# Swaps in a nanobody against SecB

The target was the preprotein translocase subunit SecB from Rikenellaceae: MNTETNILFSLESIEEILYSISSCDSMAHTCINRETLRVQFMTQTFLNIKNNQVKIKVGTKYDIQEVSVLNLELLFVFGINNIDNLVSVDRDNMKLNFKADLIPTFINVAIGGMRGVLYEKVKSTILEAYPLPLIDLQELIKQNTFHVEE

The starting binder was a 124-residue nanobody: QVQLQESGGGLVQAGGSLRLSCAASEHTSSILAMGWFRQAPGKEREFVAAINWKGTKTYYADSVKGRFTISRDNAKRTQYLQMSSLKPEDTAVYYCAATNVVGRPAIPERYDYWGQGTQVTVSS

Backbone model:
Amino acid sequence: MNTETNILFSLESIEEILYSISSCDSMAHTCINRETLRVQFMTQTFLNIKNNQVKIKVGTKYDIQEVSVLNLELLFVFGINNIDNLVSVDRDNMKLNFKADLIPTFINVAIGGMRGVLYEKVKSTILEAYPLPLIDLQELIKQNTFHVEE
Amino acid sequence: QVQLQESGGGLVQAGGSLRLSCAASEHTSSILAMGWFRQAPGKEREFVAAINWKGTKTYYADSVKGRFTISRDNAKRTQYLQMSSLKPEDTAVYYCAATNVVGRPAIPERYDYWGQGTQVTVSS
Repeated sequence: MNTETNILFSLESIEEILYSISSCDSMAHTCINRETLRVQFMTQTFLNIKNNQVKIKVGTKYDIQEVSVLNLELLFVFGINNIDNLVSVDRDNMKLNFKADLIPTFINVAIGGMRGVLYEKVKSTILEAYPLPLIDLQELIKQNTFHVEE
Repeated sequence: QVQLQESGGGLVQAGGSLRLSCAASEHTSSILAMGWFRQAPGKEREFVAAINWKGTKTYYADSVKGRFTISRDNAKRTQYLQMSSLKPEDTAVYYCAATNVVGRPAIPERYDYWGQGTQVTVSS
């Protein structure tokens, strides 16, 4: 086994990008149940080749009867010992060449972290009973976009 | 930070030609493609054309294919959209844009850098 091809990574930071939640009075006048509540989830992946970082941005929105009541966005920053062993950018064809399948792992870490932060944010609100739903990871990965950073 | 500035818009008669230019303040290693989009009043912004950063691959909306040509001059950091056989339906504000997002360059939501726009009006 060639240990020089092993990819070492760490979670360097979790950053809150956006947080808003409607007042308790506003939510108290709504009919909340599984039919009136809509939860959306998104991810974006940022590749900073120069700094050896992969960043996962995760976002969720809760709507009750089509009115937005909660919006949370977090950024998970992963440091990679040598990002060139993970991915290269084919600029001519606007493609990425992945050498290892670590992005789903990073997205899973971000989903888990988001669920924990959301739990704390919605404690003592009517949304406390509605944790972040289980996420179809394969669908989320298909919709995830990759952004090249300087 | 990339900043984009369009020029070359104006009024032209149907069947005429016009050349749009887009100057970039700098090239960065993260930019993968440059594009042109247009928006007529009351309509959504639509894709017109795109070119990869190297200038070797071009992409066109079906509505302009064969009439419009995108090119770039890397030494001047400038993109060009040569528009020929113009129709009144081509009337719109034209925007230059740049993307660092991997994948198809025809999706406006994937462009993070936009110019201010230049008006093109095609009279009948």

Residues are numbered sequentially along each chain, not by an antibody scheme. The site joined two stretches of the target. One ran from Val89 to Leu96, with Arg91, Asp92 and Asn93 forming a helical turn between strands. The other was the strand from Thr145 to Val148 and its acidic tail, Glu149 and Glu150. Residues named outside these stretches belong to the binder.

Nothing here was measured: all structures and outcomes were predicted. Each step started from the incumbent, the best design so far, and was compared with it.

## CDR1 and CDR3 along the target's strands

Step 1. With Ser30→Asp in CDR1, the predicted hold on the target loosened sharply. Serine had rested against the target's Val148, Glu149 and Glu150, whereas the variant could not be placed reliably. A carboxylate beside those glutamates was probably repelled.

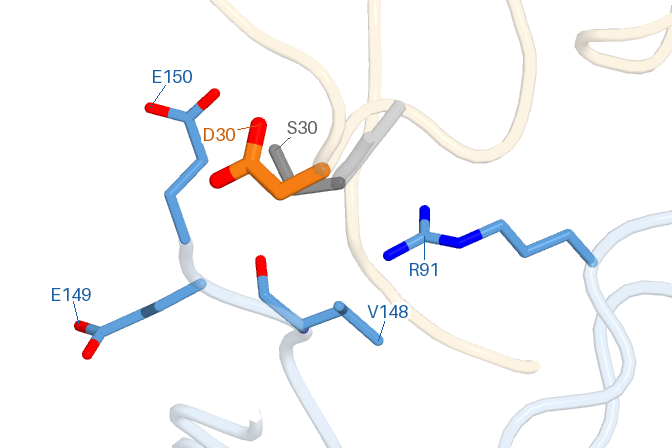
Ser30→Asp near Val148, Glu149 and Glu150, with the old side chain gray, the new one orange and target residues blue. In every panel, a dashed line is a polar contact in that particular model; a bond that most other predictions lack is treated as absent in the text.

Step 2. With Leu32→Asn and Gly103→Asn applied, predicted binding was greatly reduced. Leu32 in CDR1 had lain against the target's Arg91 and Val148, and Gly103 in CDR3 had hydrogen-bonded to Met94, backbone to backbone. No dependable complex emerged. Lost hydrophobic contact or crowding at the glycine could each have been responsible.

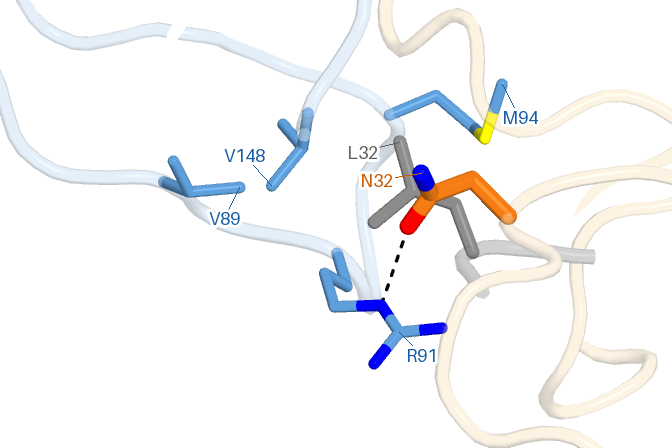
Leu32→Asn with the target's Val89, Arg91, Met94 and Val148.

Step 3. The Thr28→Arg, Val102→Met variant, modelled with the target, seemed a far weaker binder. Thr28 had only grazed the target's Glu150, but Val102 had nestled against Lys95, Leu96 and Phe146, pairing its backbone with Phe146. The variant's placement was uncertain, and neither swap could be singled out.

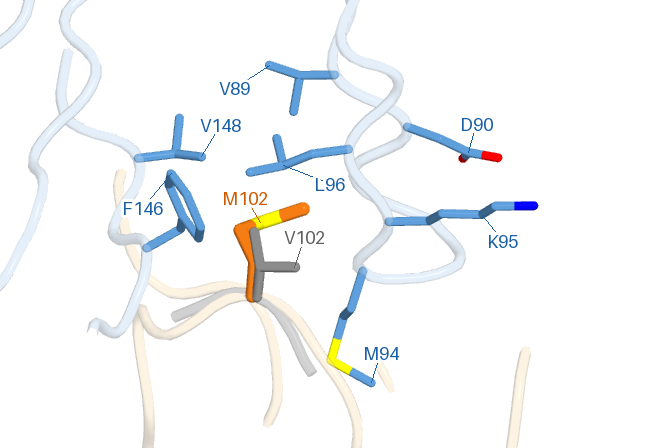
Val102→Met among the target's Met94, Lys95, Leu96, Phe146 and Val148.

## The rim and the CDR2 aromatic

Step 4. Carrying Thr28→Ser and Arg110→His, the binder improved in predicted binding and became the incumbent. Ser28 hydrogen-bonded to the target's Glu150, and His110 in CDR3 settled against Thr145, which arginine had only brushed. The binder's Asn52 also gained contact with Met94. Smaller side chains may have fitted these edges better, though their separate contributions were unknown.

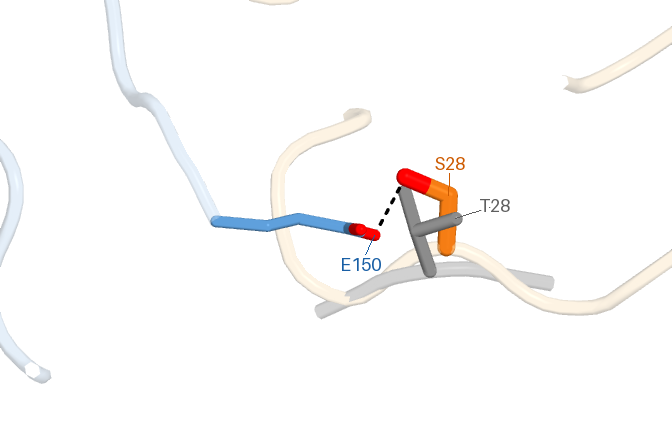
Thr28→Ser beside the target's Glu150.

Step 5. The computed verdict on Ala106→Ile was stabilizing for binding, and it was carried forward. Neither side chain touched the target consistently, so the contacts did not explain the gain. Isoleucine may have helped support the CDR3 loop.

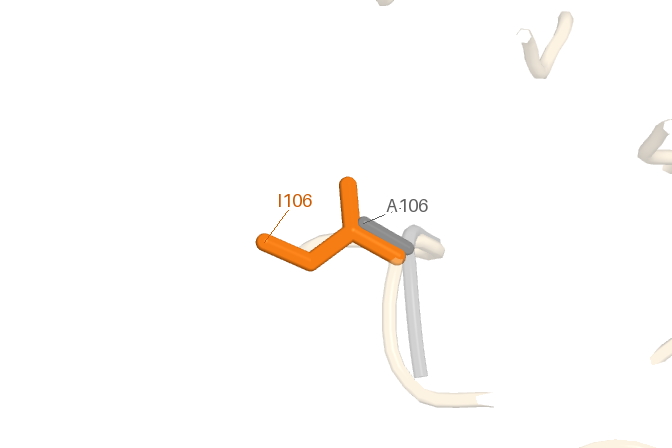
Ala106→Ile, with no target residue close enough to draw.

Step 6. With Trp53→Tyr and Pro108→Glu, the predicted hold was essentially unchanged, and the incumbent stayed. Tyrosine in CDR2 still leaned on the target's Arg91, as aromatic rings often do on arginine, but lacked tryptophan's hydrogen bond to Asp92. Position 108 made no lasting contact in either form.

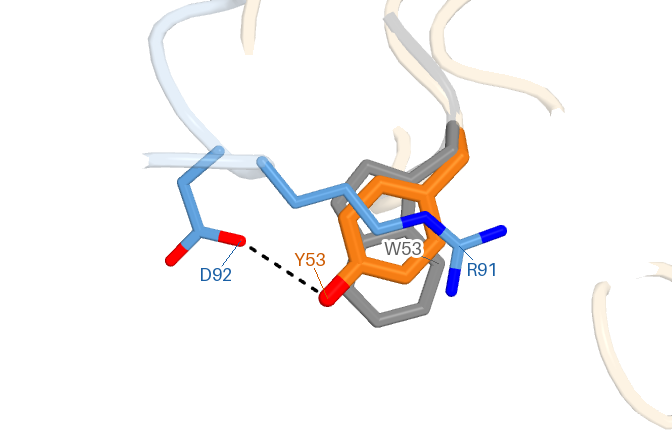
Trp53→Tyr beside the target's Arg91 and Asp92.

Step 7. With Pro108→Glu applied alone, predicted binding was maintained, and the swap was not kept. Again, neither residue engaged the target. Together with step 6, this suggested that Trp53→Tyr was also roughly neutral and its lost hydrogen bond dispensable.

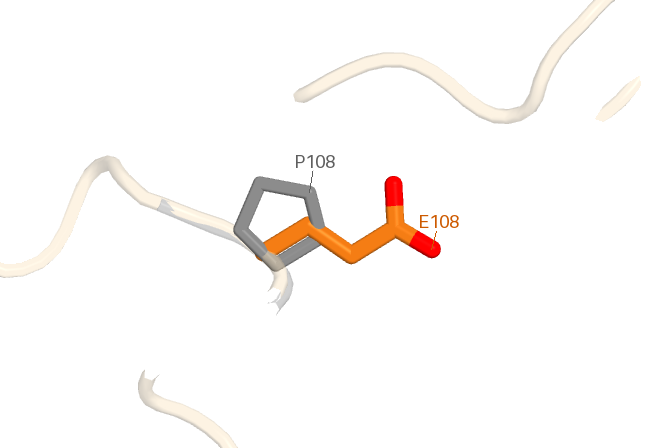
Pro108→Glu, with no target residue within drawing range.

## Around His147 and the helical turn

Step 8. The Val101→Gly variant was modelled as a far weaker binder. Valine had sat against the target's His147; with glycine, no trustworthy arrangement was found. Removing the branched side chain probably cost both that contact and the stiffness that held this part of CDR3 along the target's strand.

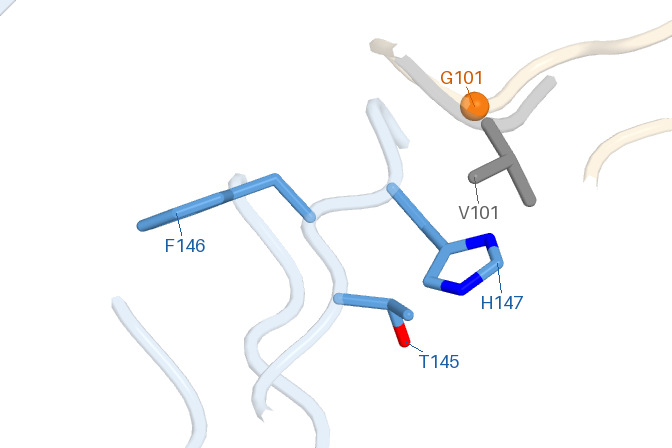
Val101→Gly near the target's Thr145, Phe146 and His147.

Step 9. Carrying Ile31→Arg and Lys54→Ile, the binder was severely impaired in predicted binding. Ile31's backbone had hydrogen-bonded to the target's Arg91, and Lys54 had formed a salt bridge with Asp92. The new complex was too uncertain to read. Added positive charge near Arg91 and loss of the salt bridge were both plausible causes.

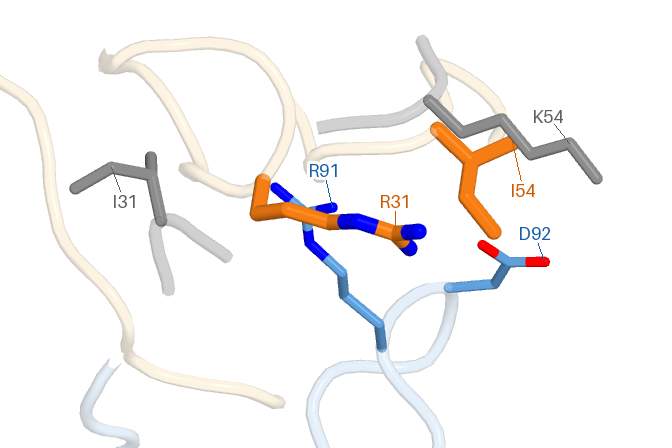
Ile31→Arg and Lys54→Ile, laid onto the earlier design's pose, with the target's Arg91 and Asp92.

Step 10. Ser29→Leu was computed to destabilize binding. Serine had only skimmed the target's Arg91 and Glu150; leucine hydrogen-bonded to both through its backbone and pressed against Glu150. However, the binder's Ser28 lost its backbone bond to Arg91, and Ser30 lost touch with Glu150. The larger residue apparently shifted CDR1, gaining contacts at its neighbors' expense.

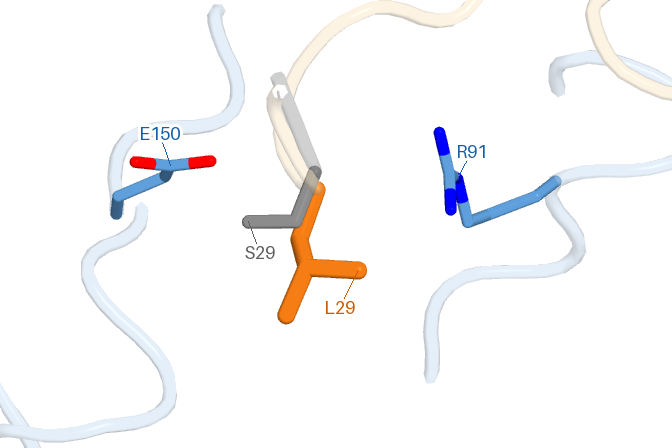
Ser29→Leu with the target's Arg91 and Glu150.

Step 11. With Trp53→Glu and Val102→Trp, the predicted hold loosened. Glu53 traded the ring contact with the target's Arg91 and the hydrogen bond to Asp92 for a salt bridge with Arg91. Trp102 kept valine's contacts and also reached Val89, Arg91, Met94, His147 and Val148, while the binder's Ala33 and Val101 newly met Met94 and Thr145, respectively.

In CDR1, though, Ser28 lost its bonds to Arg91 and Glu150, and Ser30 left Val148. As in step 10, new contacts seemed not to repay a disturbed CDR1, although either swap could have caused it.

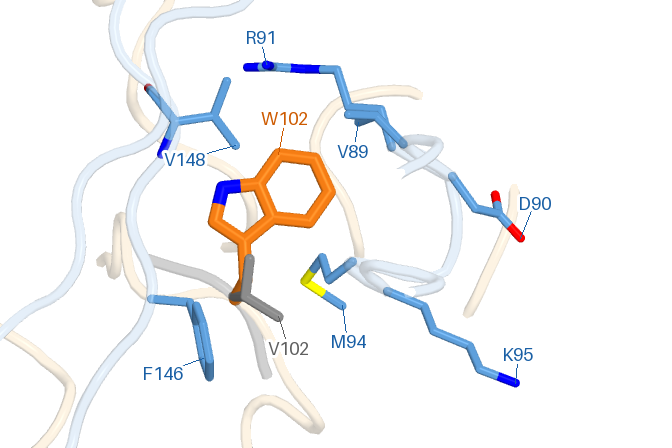
Val102→Trp among the target's Val89, Arg91, Met94, Lys95, Phe146 and Val148.

Step 12. With Gly103→Asn and Pro105→Leu applied, predicted binding fell steeply. Both original residues had engaged the target's Met94, glycine through its backbone and proline through its ring, and the variant had no reliable placement. Asn103 had also featured in step 2, hinting that this turn needed glycine, but it was never tried alone.

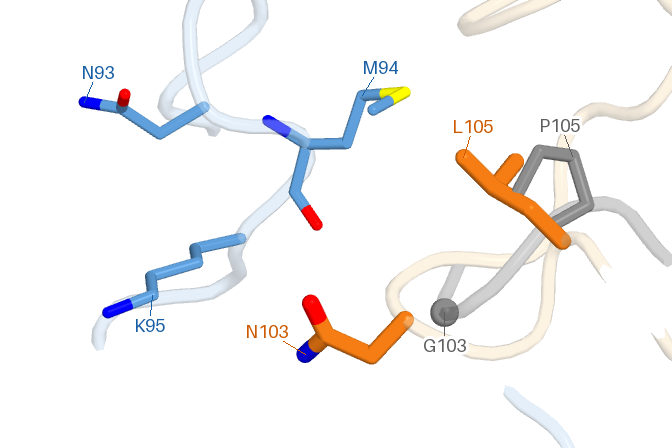
Gly103→Asn and Pro105→Leu near the target's Asn93, Met94 and Lys95.

Step 13. The Leu32→Phe, Lys54→Ile variant seemed a much weaker binder in the model, with no credible docked position. Phenylalanine may have been too bulky for leucine's place against the target's Arg91 and Val148. Isoleucine, as in step 9, could not replace the salt bridge to Asp92. The two effects could not be separated.

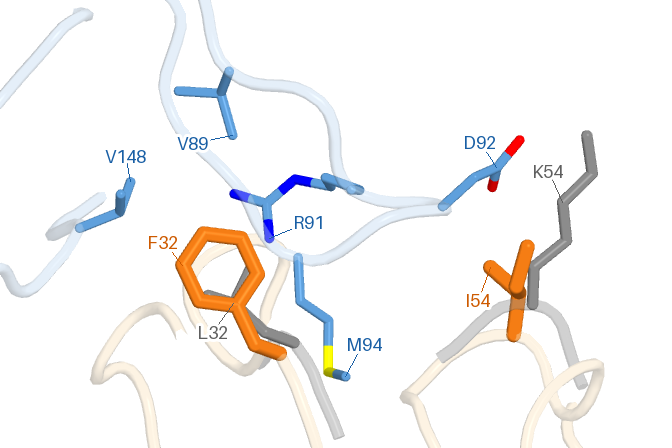
Leu32→Phe and Lys54→Ile with the target's Arg91, Asp92, Met94 and Val148.

## The acidic tail and CDR2

Step 14. Carrying Ser30→Asn, the binder was about unchanged in predicted binding, and the incumbent stood. Asparagine kept serine's contacts with the target's Val148, Glu149 and Glu150 and added a hydrogen bond to the Val148 backbone, without evident benefit. Since it is nearly the size of aspartate, charge became the likelier explanation for step 1.

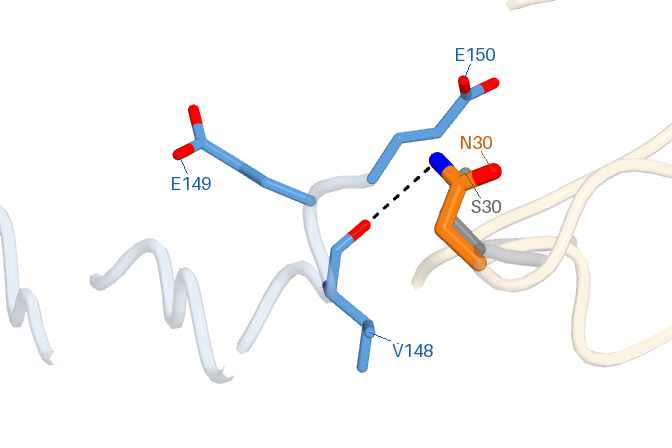
Ser30→Asn against the target's Val148, Glu149 and Glu150.

Step 15. The computed verdict on Ser29→Gln with Ser30→Phe was strongly destabilizing. Gln29 gained a backbone hydrogen bond to the target's Arg91, and Phe30 touched the same residues as serine had, so the contacts did not account for the drop. Extra bulk may have strained CDR1, consistent with Leu29 earlier.

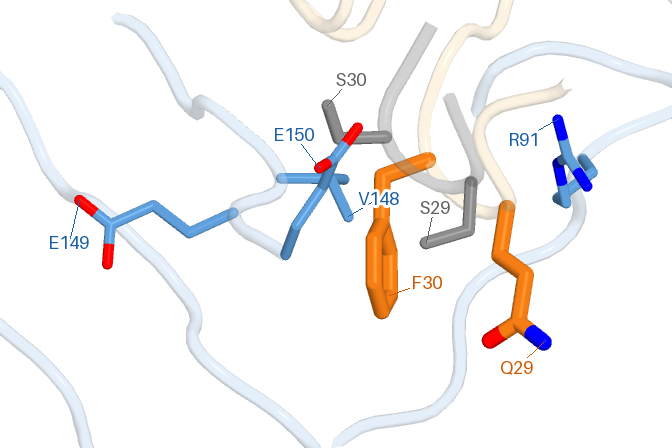
Ser29→Gln and Ser30→Phe with the target's Arg91, Val148, Glu149 and Glu150.

Step 16. With Trp53→Tyr and Asp112→Lys, the predicted hold tightened, and this design became the incumbent. Tyr53 again kept the contact with the target's Arg91 and gave up the bond to Asp92. Position 112 in CDR3 made no persistent contact before or after. Tyrosine's earlier neutrality hinted at an indirect effect of the charge reversal, but Lys112 was not tested alone.

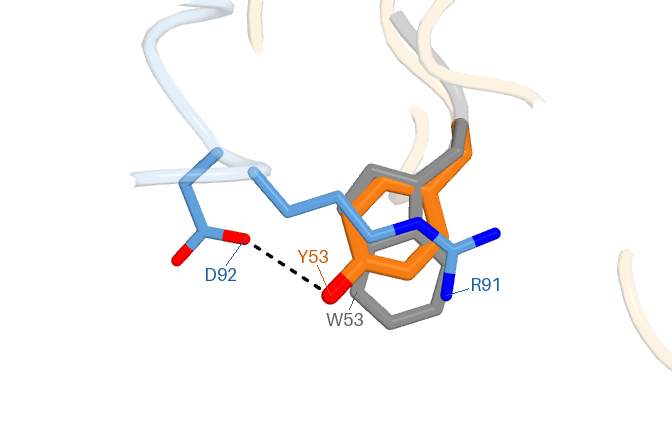
Trp53→Tyr with the target's Arg91 and Asp92.

Step 17. With Asn52→Gln and Pro105→Ser applied, predicted binding was greatly reduced, and the complex became ill-defined. Asn52 had hydrogen-bonded to the backbone of the target's Asp92 and, like Pro105, had rested on Met94. Glutamine may have overreached, or serine may have left Met94 less covered and CDR3 more mobile.

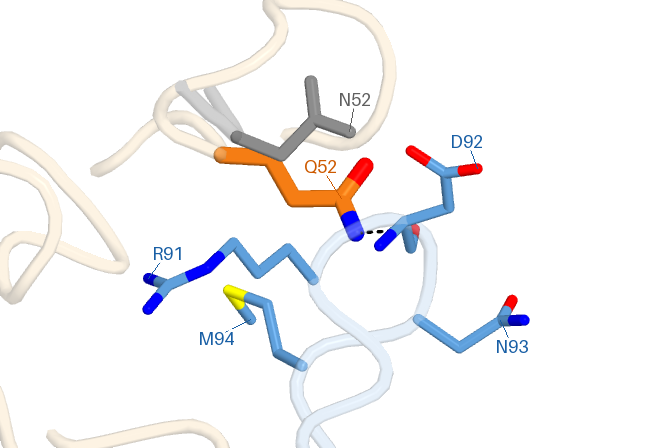
Asn52→Gln near the target's Arg91, Asp92, Asn93 and Met94.

## What this target wants from a binder

The best design came from step 16 and carried Thr28→Ser, Trp53→Tyr, Ala106→Ile, Arg110→His and Asp112→Lys. It was predicted to bind far better than the start, with a confidently modelled interface.

Its sequence was: QVQLQESGGGLVQAGGSLRLSCAASEHSSSILAMGWFRQAPGKEREFVAAINYKGTKTYYADSVKGRFTISRDNAKRTQYLQMSSLKPEDTAVYYCAATNVVGRPIIPEHYKYWGQGTQVTVSS

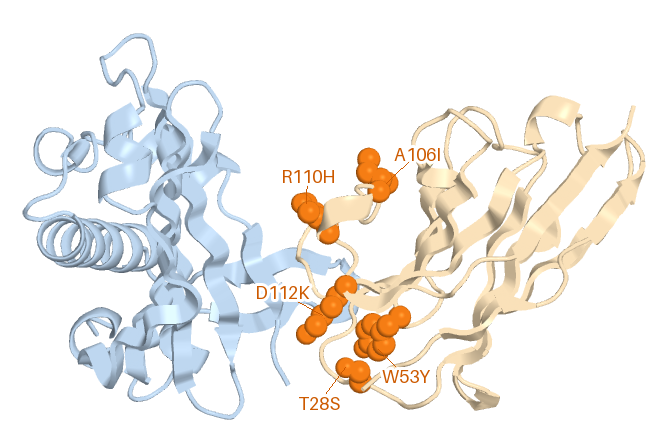
The final complex, with the target pale blue, the binder pale orange and side chains that differ from the start as orange spheres.

The predictions favored an intact CDR3 core. Asn100, Val102 and Gly103 paired their backbones with the target's Val148, Phe146 and Met94, respectively, while Val101 covered His147 and Pro105 covered Met94. Compact hydrophobic side chains suited positions 101 and 102, although only Val101 was probed alone.

At the target's helical turn, they favored an aromatic ring at position 53 against Arg91, with short, polar Asn52 and positive Lys54 meeting Asp92. The binder's Lys57 bonded to Asn93 and its Tyr59 lay against Met94, both untested. In CDR1, they favored small, uncharged polar residues at positions 28 to 30 beside the acidic tail, and a medium hydrophobic residue, Leu32, against Arg91 and Val148. The backbones of Ser28 and Ile31 held Arg91.

The predictions argued against negative charge at position 30, bulk at 29 and glycine at 101. Changes at 32, 52, 54, 102, 103 and 105 also fared poorly, though only in pairs. The predicted gains came from designs that preserved the core and varied its surroundings, and extra contacts did not help when they displaced existing ones.